# Substitutions in a minibinder against ribosomal protein uS11

The target was small ribosomal subunit protein uS11 from Bacteria candidate phyla.

Target sequence: MADVPEEKPAAPRKGSRKRERKEVRVGIAHVQATFNNTIVTLTDKTGNVVSWASAGSVGFKGSRKSTPFAAQTAAENAARKAMDMGLKQVEVFVKGPGAGREAAIRSLQAVGLEVTAIRDVTPIPHNGCRPPKRRRV

Starting minibinder: SLAAELEKIQDRLEEAASEAQDRLDDLYDEGESPESPIVRSVRSRLNGLMPLVIANLETVDEAAQEEANQ

This is the structural model for those sequences.
Amino acid sequence: MADVPEEKPAAPRKGSRKRERKEVRVGIAHVQATFNNTIVTLTDKTGNVVSWASAGSVGFKGSRKSTPFAAQTAAENAARKAMDMGLKQVEVFVKGPGAGREAAIRSLQAVGLEVTAIRDVTPIPHNGCRPPKRRRV
Amino acid sequence: SLAAELEKIQDRLEEAASEAQDRLDDLYDEGESPESPIVRSVRSRLNGLMPLVIANLETVDEAAQEEANQ
């Protein structure tokens, strides 16, 4: 019974509309997941940055920057911006042991980027903090 | 504390990278070619900033872990 046309929200779309920009369609997603933070950087194939975000840049602070949710939010933010510039596909290069690595990758996919490959390029582990045993003679 | 000082540096680096990104977005919205000298200059700045952002992040991580181990 309610055939209600709603109030129209103002739709300001005038002025000189921005031109379509020929941007990056295929690129690389660099996920750096440290123990305490996550940075997601989206680049083209030559390494030019298209967009980036970190847990800090999207507003997380302190220990919350180390959470999978913060990594998800950073990846989503970077991916949405890159998709506005035409990005459709990425290969993912993931580094580091942080808790956010999988969450970031899933978030890139969930926003709509096609992930064509995932390469784990985790840095060489530090020697560890082994006790000094060389004095055992 | 060293970790707090390094966090301030991190914030400044990320602000600079954000400003460079916003500048690029503005230039593209104004219709500048991706190949124009001004666009190339700003993109070069952003490309140079990101390694610093990442490297300082690792340094903050190390300093914070050292403090936690105290």

All structures and outcomes were computed predictions, untested by experiment.

## Step 1. Methionine 50 to leucine

Met50, in the binder's second helix, rested against target Val49 and Trp52. Replacing it with leucine decreased predicted affinity, so the starting design remained the baseline. Leu50 touched the same residues, suggesting that the longer, more flexible methionine fitted them better.

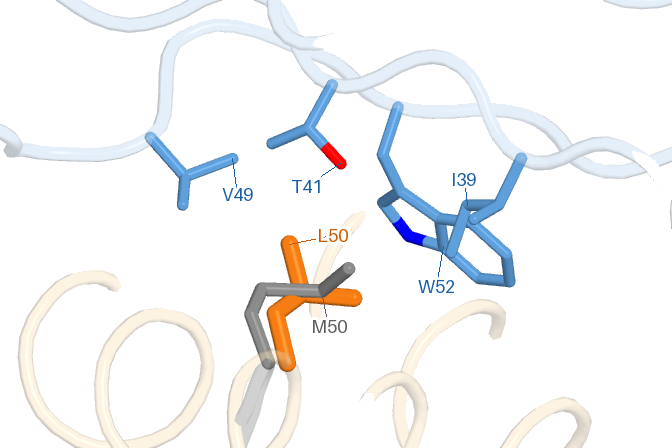
Methionine 50 (gray) to leucine (orange), with target Ile39, Thr41, Val49 and Trp52 (blue). These views use one predicted model apiece and draw its polar contacts as dashes; only those that persist from model to model count as bonds in the text.

## Step 2. Tyrosine 28 to methionine

Tyr28, in the binder's first helix, lay against target Arg21 and Met85. Methionine was predicted to be harmless but was not adopted. Met28 made no lasting contact, and binder Asp29 lost its salt bridge to Arg21, while binder Gln21 reached target Trp52. The lost contacts were probably dispensable.

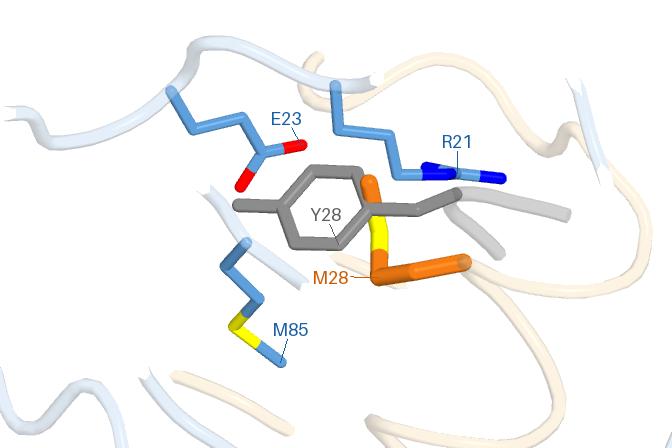
Tyrosine 28 to methionine, with target Arg21, Glu23 and Met85.

## Step 3. Glutamate 14 to glutamine

Binder Glu14, in the first helix, touched target Trp52 and hydrogen-bonded to target Ser54. The glutamine variant was expected to be a weaker binder and was dropped. It could not be placed reliably on the target. Since glutamine is similar in size but neutral, the charge may have mattered.

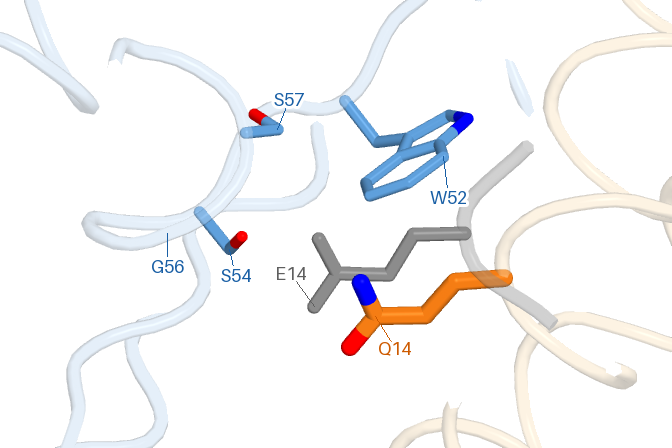
Glutamate 14 to glutamine, with target Trp52, Ser54, Gly56 and Ser57.

## Step 4. Glutamate 14 to leucine

Leucine next replaced the same glutamate beside target Trp52 and Ser54. Predicted affinity decreased sharply, and the baseline stood. No dependable binding arrangement emerged, plausibly because leucine lacks both the charge and the ability to accept side-chain hydrogen bonds.

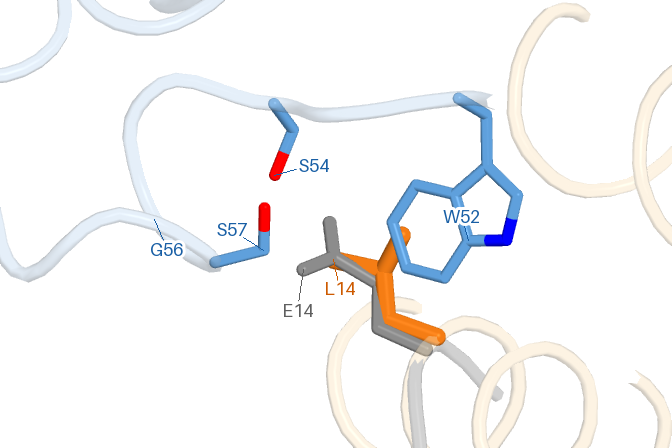
Glutamate 14 to leucine, with target Trp52, Ser54, Gly56 and Ser57.

## Step 5. Leucine 57 to glutamine

Leu57, in the binder's second helix, contacted target Thr34, Asn37 and Ile39. With glutamine, the modelled interface improved greatly, and this variant became the baseline.

Gln57 lay against target Gln32, Asn37 and Ile39 and hydrogen-bonded to Asn37. New hydrogen bonds also joined binder Glu14 to Asn37 and the backbone of binder Ile54 to Gln32, although contacts with target Arg21 and Phe35 were lost. An amide probably suited this largely polar patch better than a hydrocarbon.

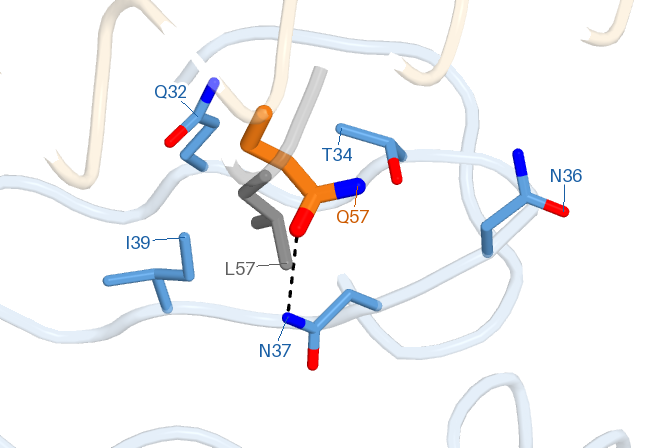
Leucine 57 to glutamine, with target Gln32, Thr34, Asn37 and Ile39.

## Step 6. Isoleucine 54 to phenylalanine and aspartate 61 to tyrosine

The backbone of binder Ile54 hydrogen-bonded to target Gln32, and binder Asp61 to target Thr34 and Asn36. The pair of substitutions was predicted to be very harmful and was discarded. Phe54 spread across target His30, Gln32, Ile39 and Thr41, while Tyr61 touched target Thr34 and Phe35 without aspartate's hydrogen bonds. That loss may have outweighed the added packing, but neither substitution was tested alone.

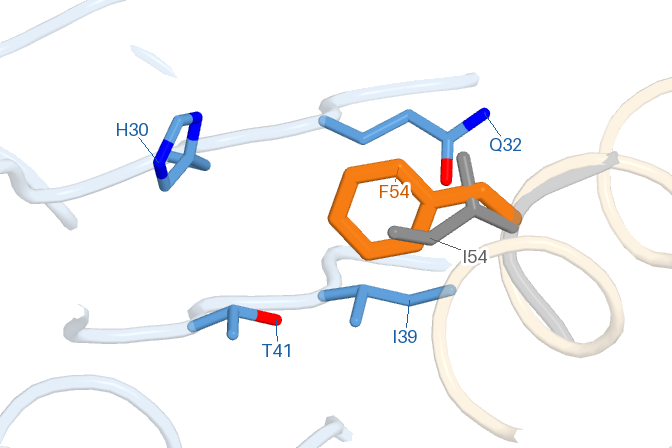
Isoleucine 54 to phenylalanine, with target His30, Gln32, Ile39 and Thr41.

## Step 7. Leucine 46 to lysine

Leu46, in the binder's second helix, sat against target Val49. Lysine brought a large decrease in predicted affinity, so leucine stayed. The variant's placement was uncertain; a charged group was probably ill suited to this hydrophobic contact.

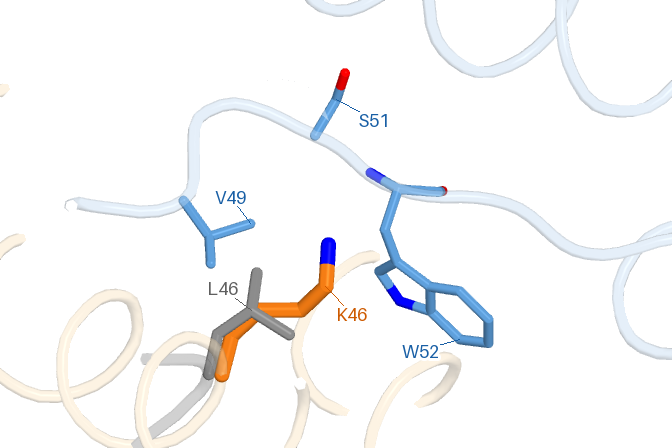
Leucine 46 to lysine, overlaid on the earlier design's pose, with target Val49, Ser51 and Trp52.

## Step 8. Glutamate 66 to alanine

Glu66, near the binder's C terminus, had no persistent target contact. Alanine left predicted affinity essentially unchanged and was not kept. Ala66 also lacked a partner, consistent with a position outside the interface.

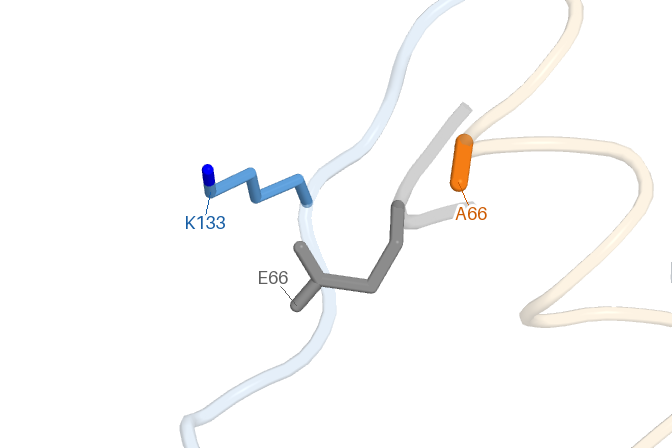
Glutamate 66 to alanine, with target Lys133.

## Step 9. Arginine 43 to tryptophan and leucine 46 to methionine

Binder Arg43 only grazed target Val49 and Met85, while binder Leu46 rested on Val49. The modelled interface neither improved nor deteriorated, leaving the baseline in place. Trp43 met target Lys22 and Asn48 and hydrogen-bonded to the Val49 backbone; Met46 preserved the hydrophobic contact. Binder Tyr28 lost contact with Met85, perhaps offsetting any gain.

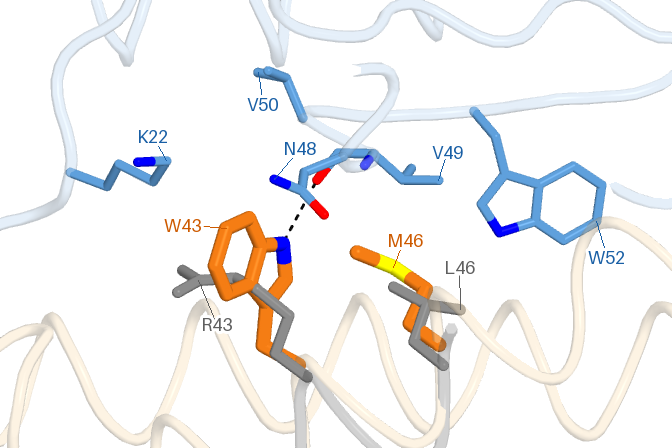
Arginine 43 to tryptophan and leucine 46 to methionine, with the old binder overlaid on the new pose beside target Lys22, Asn48 and Val49.

## Step 10. Asparagine 47 to serine and asparagine 69 to lysine

Binder Asn47 hydrogen-bonded to target Asn48 and the backbone of target Val49; binder Asn69 had no stable partner. Together the substitutions were predicted to be harmless, and neither was carried forward. Ser47 kept only the backbone bond of the two, and Lys69 stayed free. New contacts from binder Tyr28 and Pro34 to target Glu23 may have compensated.

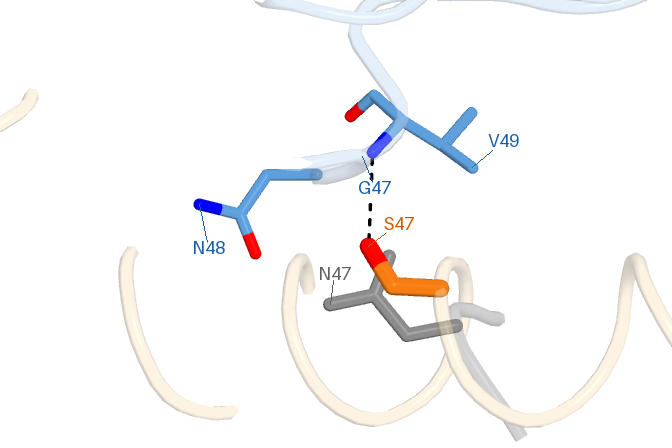
Asparagine 47 to serine, with target Gly47, Asn48 and Val49.

## Step 11. Glutamine 21 to leucine and glutamine 57 to methionine

Binder Gln21 touched target Ser51, Trp52 and Lys81 and hydrogen-bonded to the Trp52 backbone; binder Gln57 bonded to target Asn37. Predicted affinity hardly moved, and the baseline was retained. Leu21 contacted Ser51 and Trp52. Met57 lay against target Gln32, Thr34, Asn37 and Ile39, but neither it nor binder Glu14 hydrogen-bonded to Asn37. The substitutions could have been individually neutral or have cancelled out.

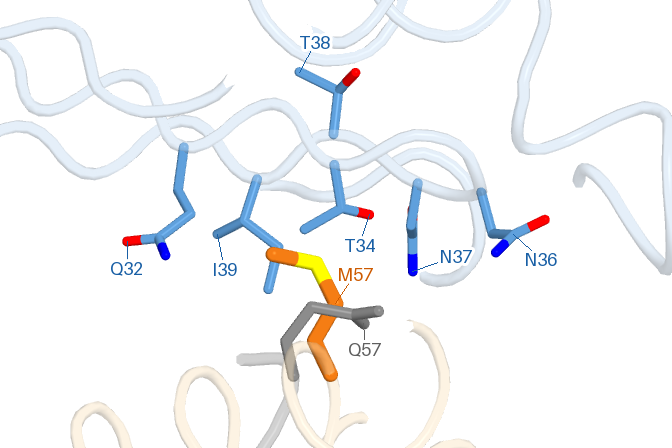
Glutamine 57 to methionine, with target Gln32, Thr34, Asn37 and Ile39.

## Step 12. Valine 53 to leucine and glutamine 57 to phenylalanine

Binder Val53 and Gln57 both touched target Ile39, and Gln57 also engaged target Gln32 and Asn37. The modelled interface deteriorated markedly, and the pair was rejected. Leu53 additionally reached target Trp52, while Phe57 covered target Thr34, Asn37, Thr38 and Ile39. Lost hydrogen bonds to Asn37 or crowding by either larger side chain could have been responsible.

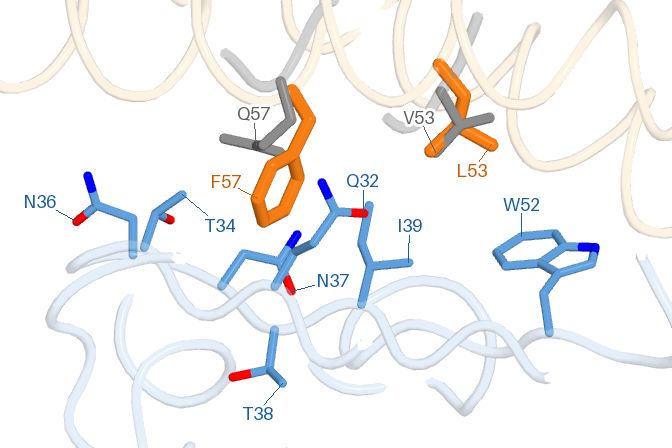
Valine 53 to leucine and glutamine 57 to phenylalanine, with target Asn37, Ile39 and Trp52.

## Step 13. Glutamate 14 to tyrosine and glutamate 35 to leucine

Binder Glu14 lay on target Trp52 and hydrogen-bonded to target Asn37 and Ser54; Glu35, in the binder's loop, had no regular contact. This variant was expected to be a much weaker binder and was set aside. Its position on the target was unresolved. Steps 3 and 4 made Glu14 the likelier cause, without excluding an effect of the loop substitution.

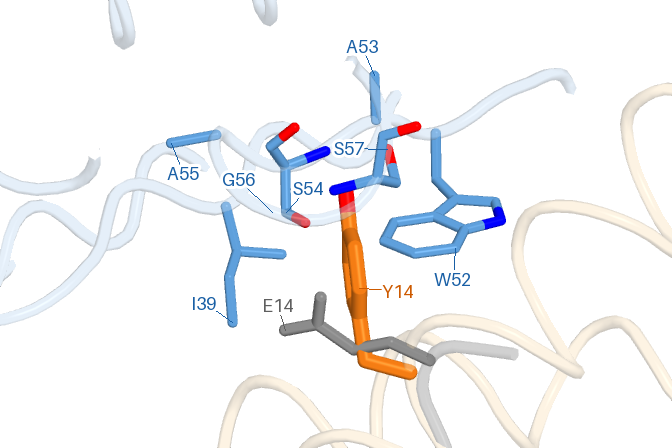
Glutamate 14 to tyrosine, overlaid on the earlier design's pose, with target Trp52, Ser54 and Ser57.

## Step 14. Glutamine 21 to leucine

Binder Gln21, which touched target Ser51, Trp52 and Lys81, was now replaced alone. Leucine was predicted to be helpful and entered the baseline. Leu21 rested on Ser51 and Trp52, where nonpolar packing apparently outweighed losing the backbone hydrogen bond and the salt bridge from binder Asp25 to Lys81. By comparison, Met57 had probably cancelled this benefit in step 11.

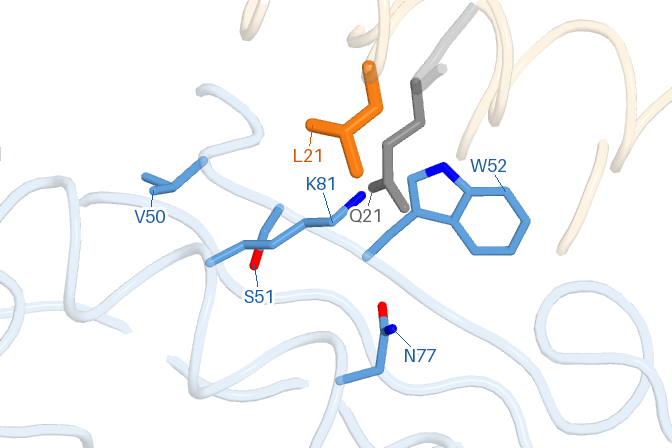
Glutamine 21 to leucine, with target Ser51, Trp52 and Lys81.

## Step 15. Glutamate 14 to valine

Binder Glu14 still engaged target Asn37, Trp52 and Ser54. With valine, predicted affinity decreased steeply, so glutamate was kept. No reliable complex was obtained; a short, nonpolar side chain presumably could not replace the carboxylate's hydrogen bonds.

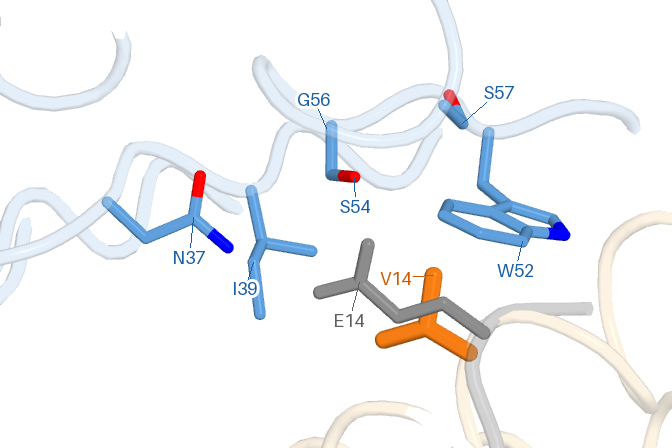
Glutamate 14 to valine, with target Asn37, Trp52 and Ser54.

## Step 16. Aspartate 25 to isoleucine and aspartate 61 to glutamate

Binder Asp25 now lacked a stable partner, while binder Asp61 hydrogen-bonded to target Thr34 and Asn36. Predicted affinity increased, and both substitutions joined the baseline.

Ile25 settled against Lys81 and Met85 on a target helix. Glu61 kept aspartate's bonds and added others to the loop backbone at target Phe35 and Asn36, while binder Glu58 bonded to target Gln32. Hydrophobic packing and glutamate's longer reach may both have contributed, but their effects were not separated.

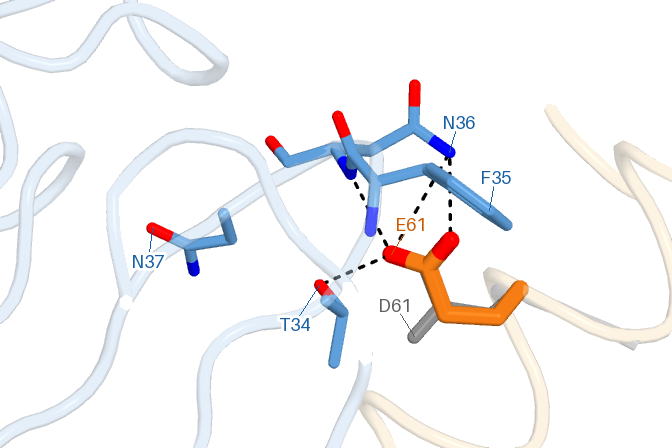
Aspartate 61 to glutamate, with target Thr34, Phe35, Asn36 and Asn37.

## Step 17. Serine 18 to isoleucine and isoleucine 54 to asparagine

Binder Ser18 brushed target Trp52 and Ser57, and binder Ile54 met target Gln32 through packing and a backbone hydrogen bond. The modelled interface deteriorated, and the baseline held. Ile18 sat more fully against Trp52 and Ser57, and Asn54 preserved the Gln32 contacts. Binder Glu14 lost a hydrogen bond to the Ser57 backbone, a possible cause not attributable to either substitution alone.

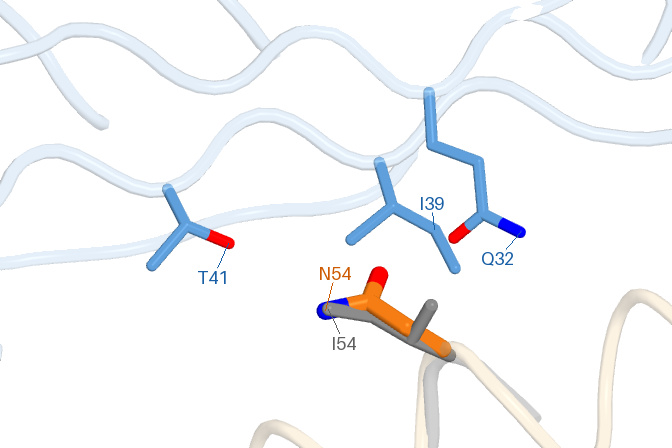
Isoleucine 54 to asparagine, with target Gln32, Ile39 and Thr41.

## Step 18. Alanine 17 to threonine and arginine 43 to aspartate

Binder Ala17 met target Trp52 through packing and a backbone hydrogen bond, and binder Arg43 touched target Asn48. The pair was predicted to be harmless but was not retained. Thr17 kept alanine's contacts, whereas Asp43 merely skimmed target Val49. A new salt bridge from binder Asp22 to target Lys81 may have balanced the lost bond between binder Asn47 and target Asn48.

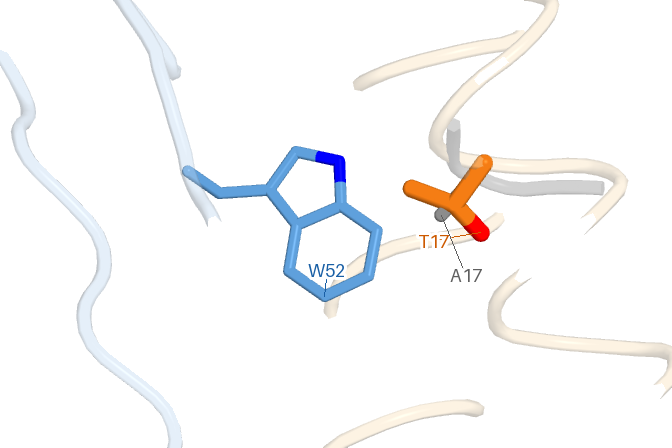
Alanine 17 to threonine, with target Trp52.

## Final design and target preferences

The best design of the series carried Leu21, Ile25, Gln57 and Glu61 and was expected to be a much stronger binder than the start, with a confidently modelled interface.

Final sequence: SLAAELEKIQDRLEEAASEALDRLIDLYDEGESPESPIVRSVRSRLNGLMPLVIANQETVEEAAQEEANQ

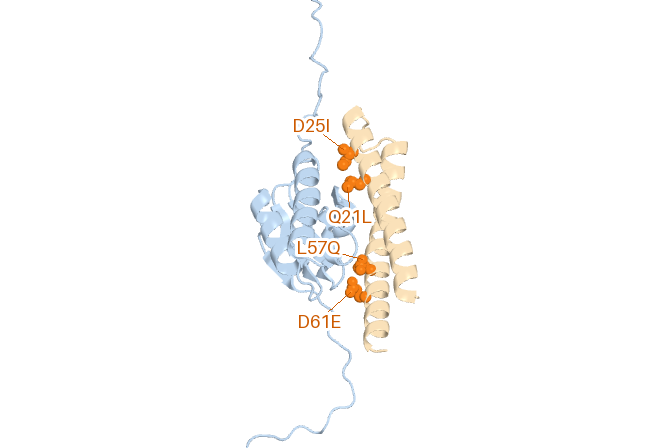
The final complex, with the target pale blue, the binder pale orange and side chains differing from the start as orange spheres.

The predictions favored hydrogen-bonding side chains along the target's polar surface: binder Glu14 facing target Asn37, Ser54 and Ser57, binder Gln57 facing Asn37, and an acidic residue at binder position 61 facing target Thr34 to Asn36. Alongside these, they favored nonpolar binder side chains, with Leu21 on target Trp52, Met50 on target Val49 and Trp52, and leucine or possibly methionine at position 46. Binder Ile25, against target Lys81 and Met85, was favored in combination with Glu61.

Binder positions 17, 28, 43, 47, 66 and 69 tolerated the substitutions tried. The predictions disfavored every tested replacement of Glu14, lysine at 46, leucine at 50, and the paired substitutions that put aromatic rings in place of hydrogen-bonding groups at 57 or 61.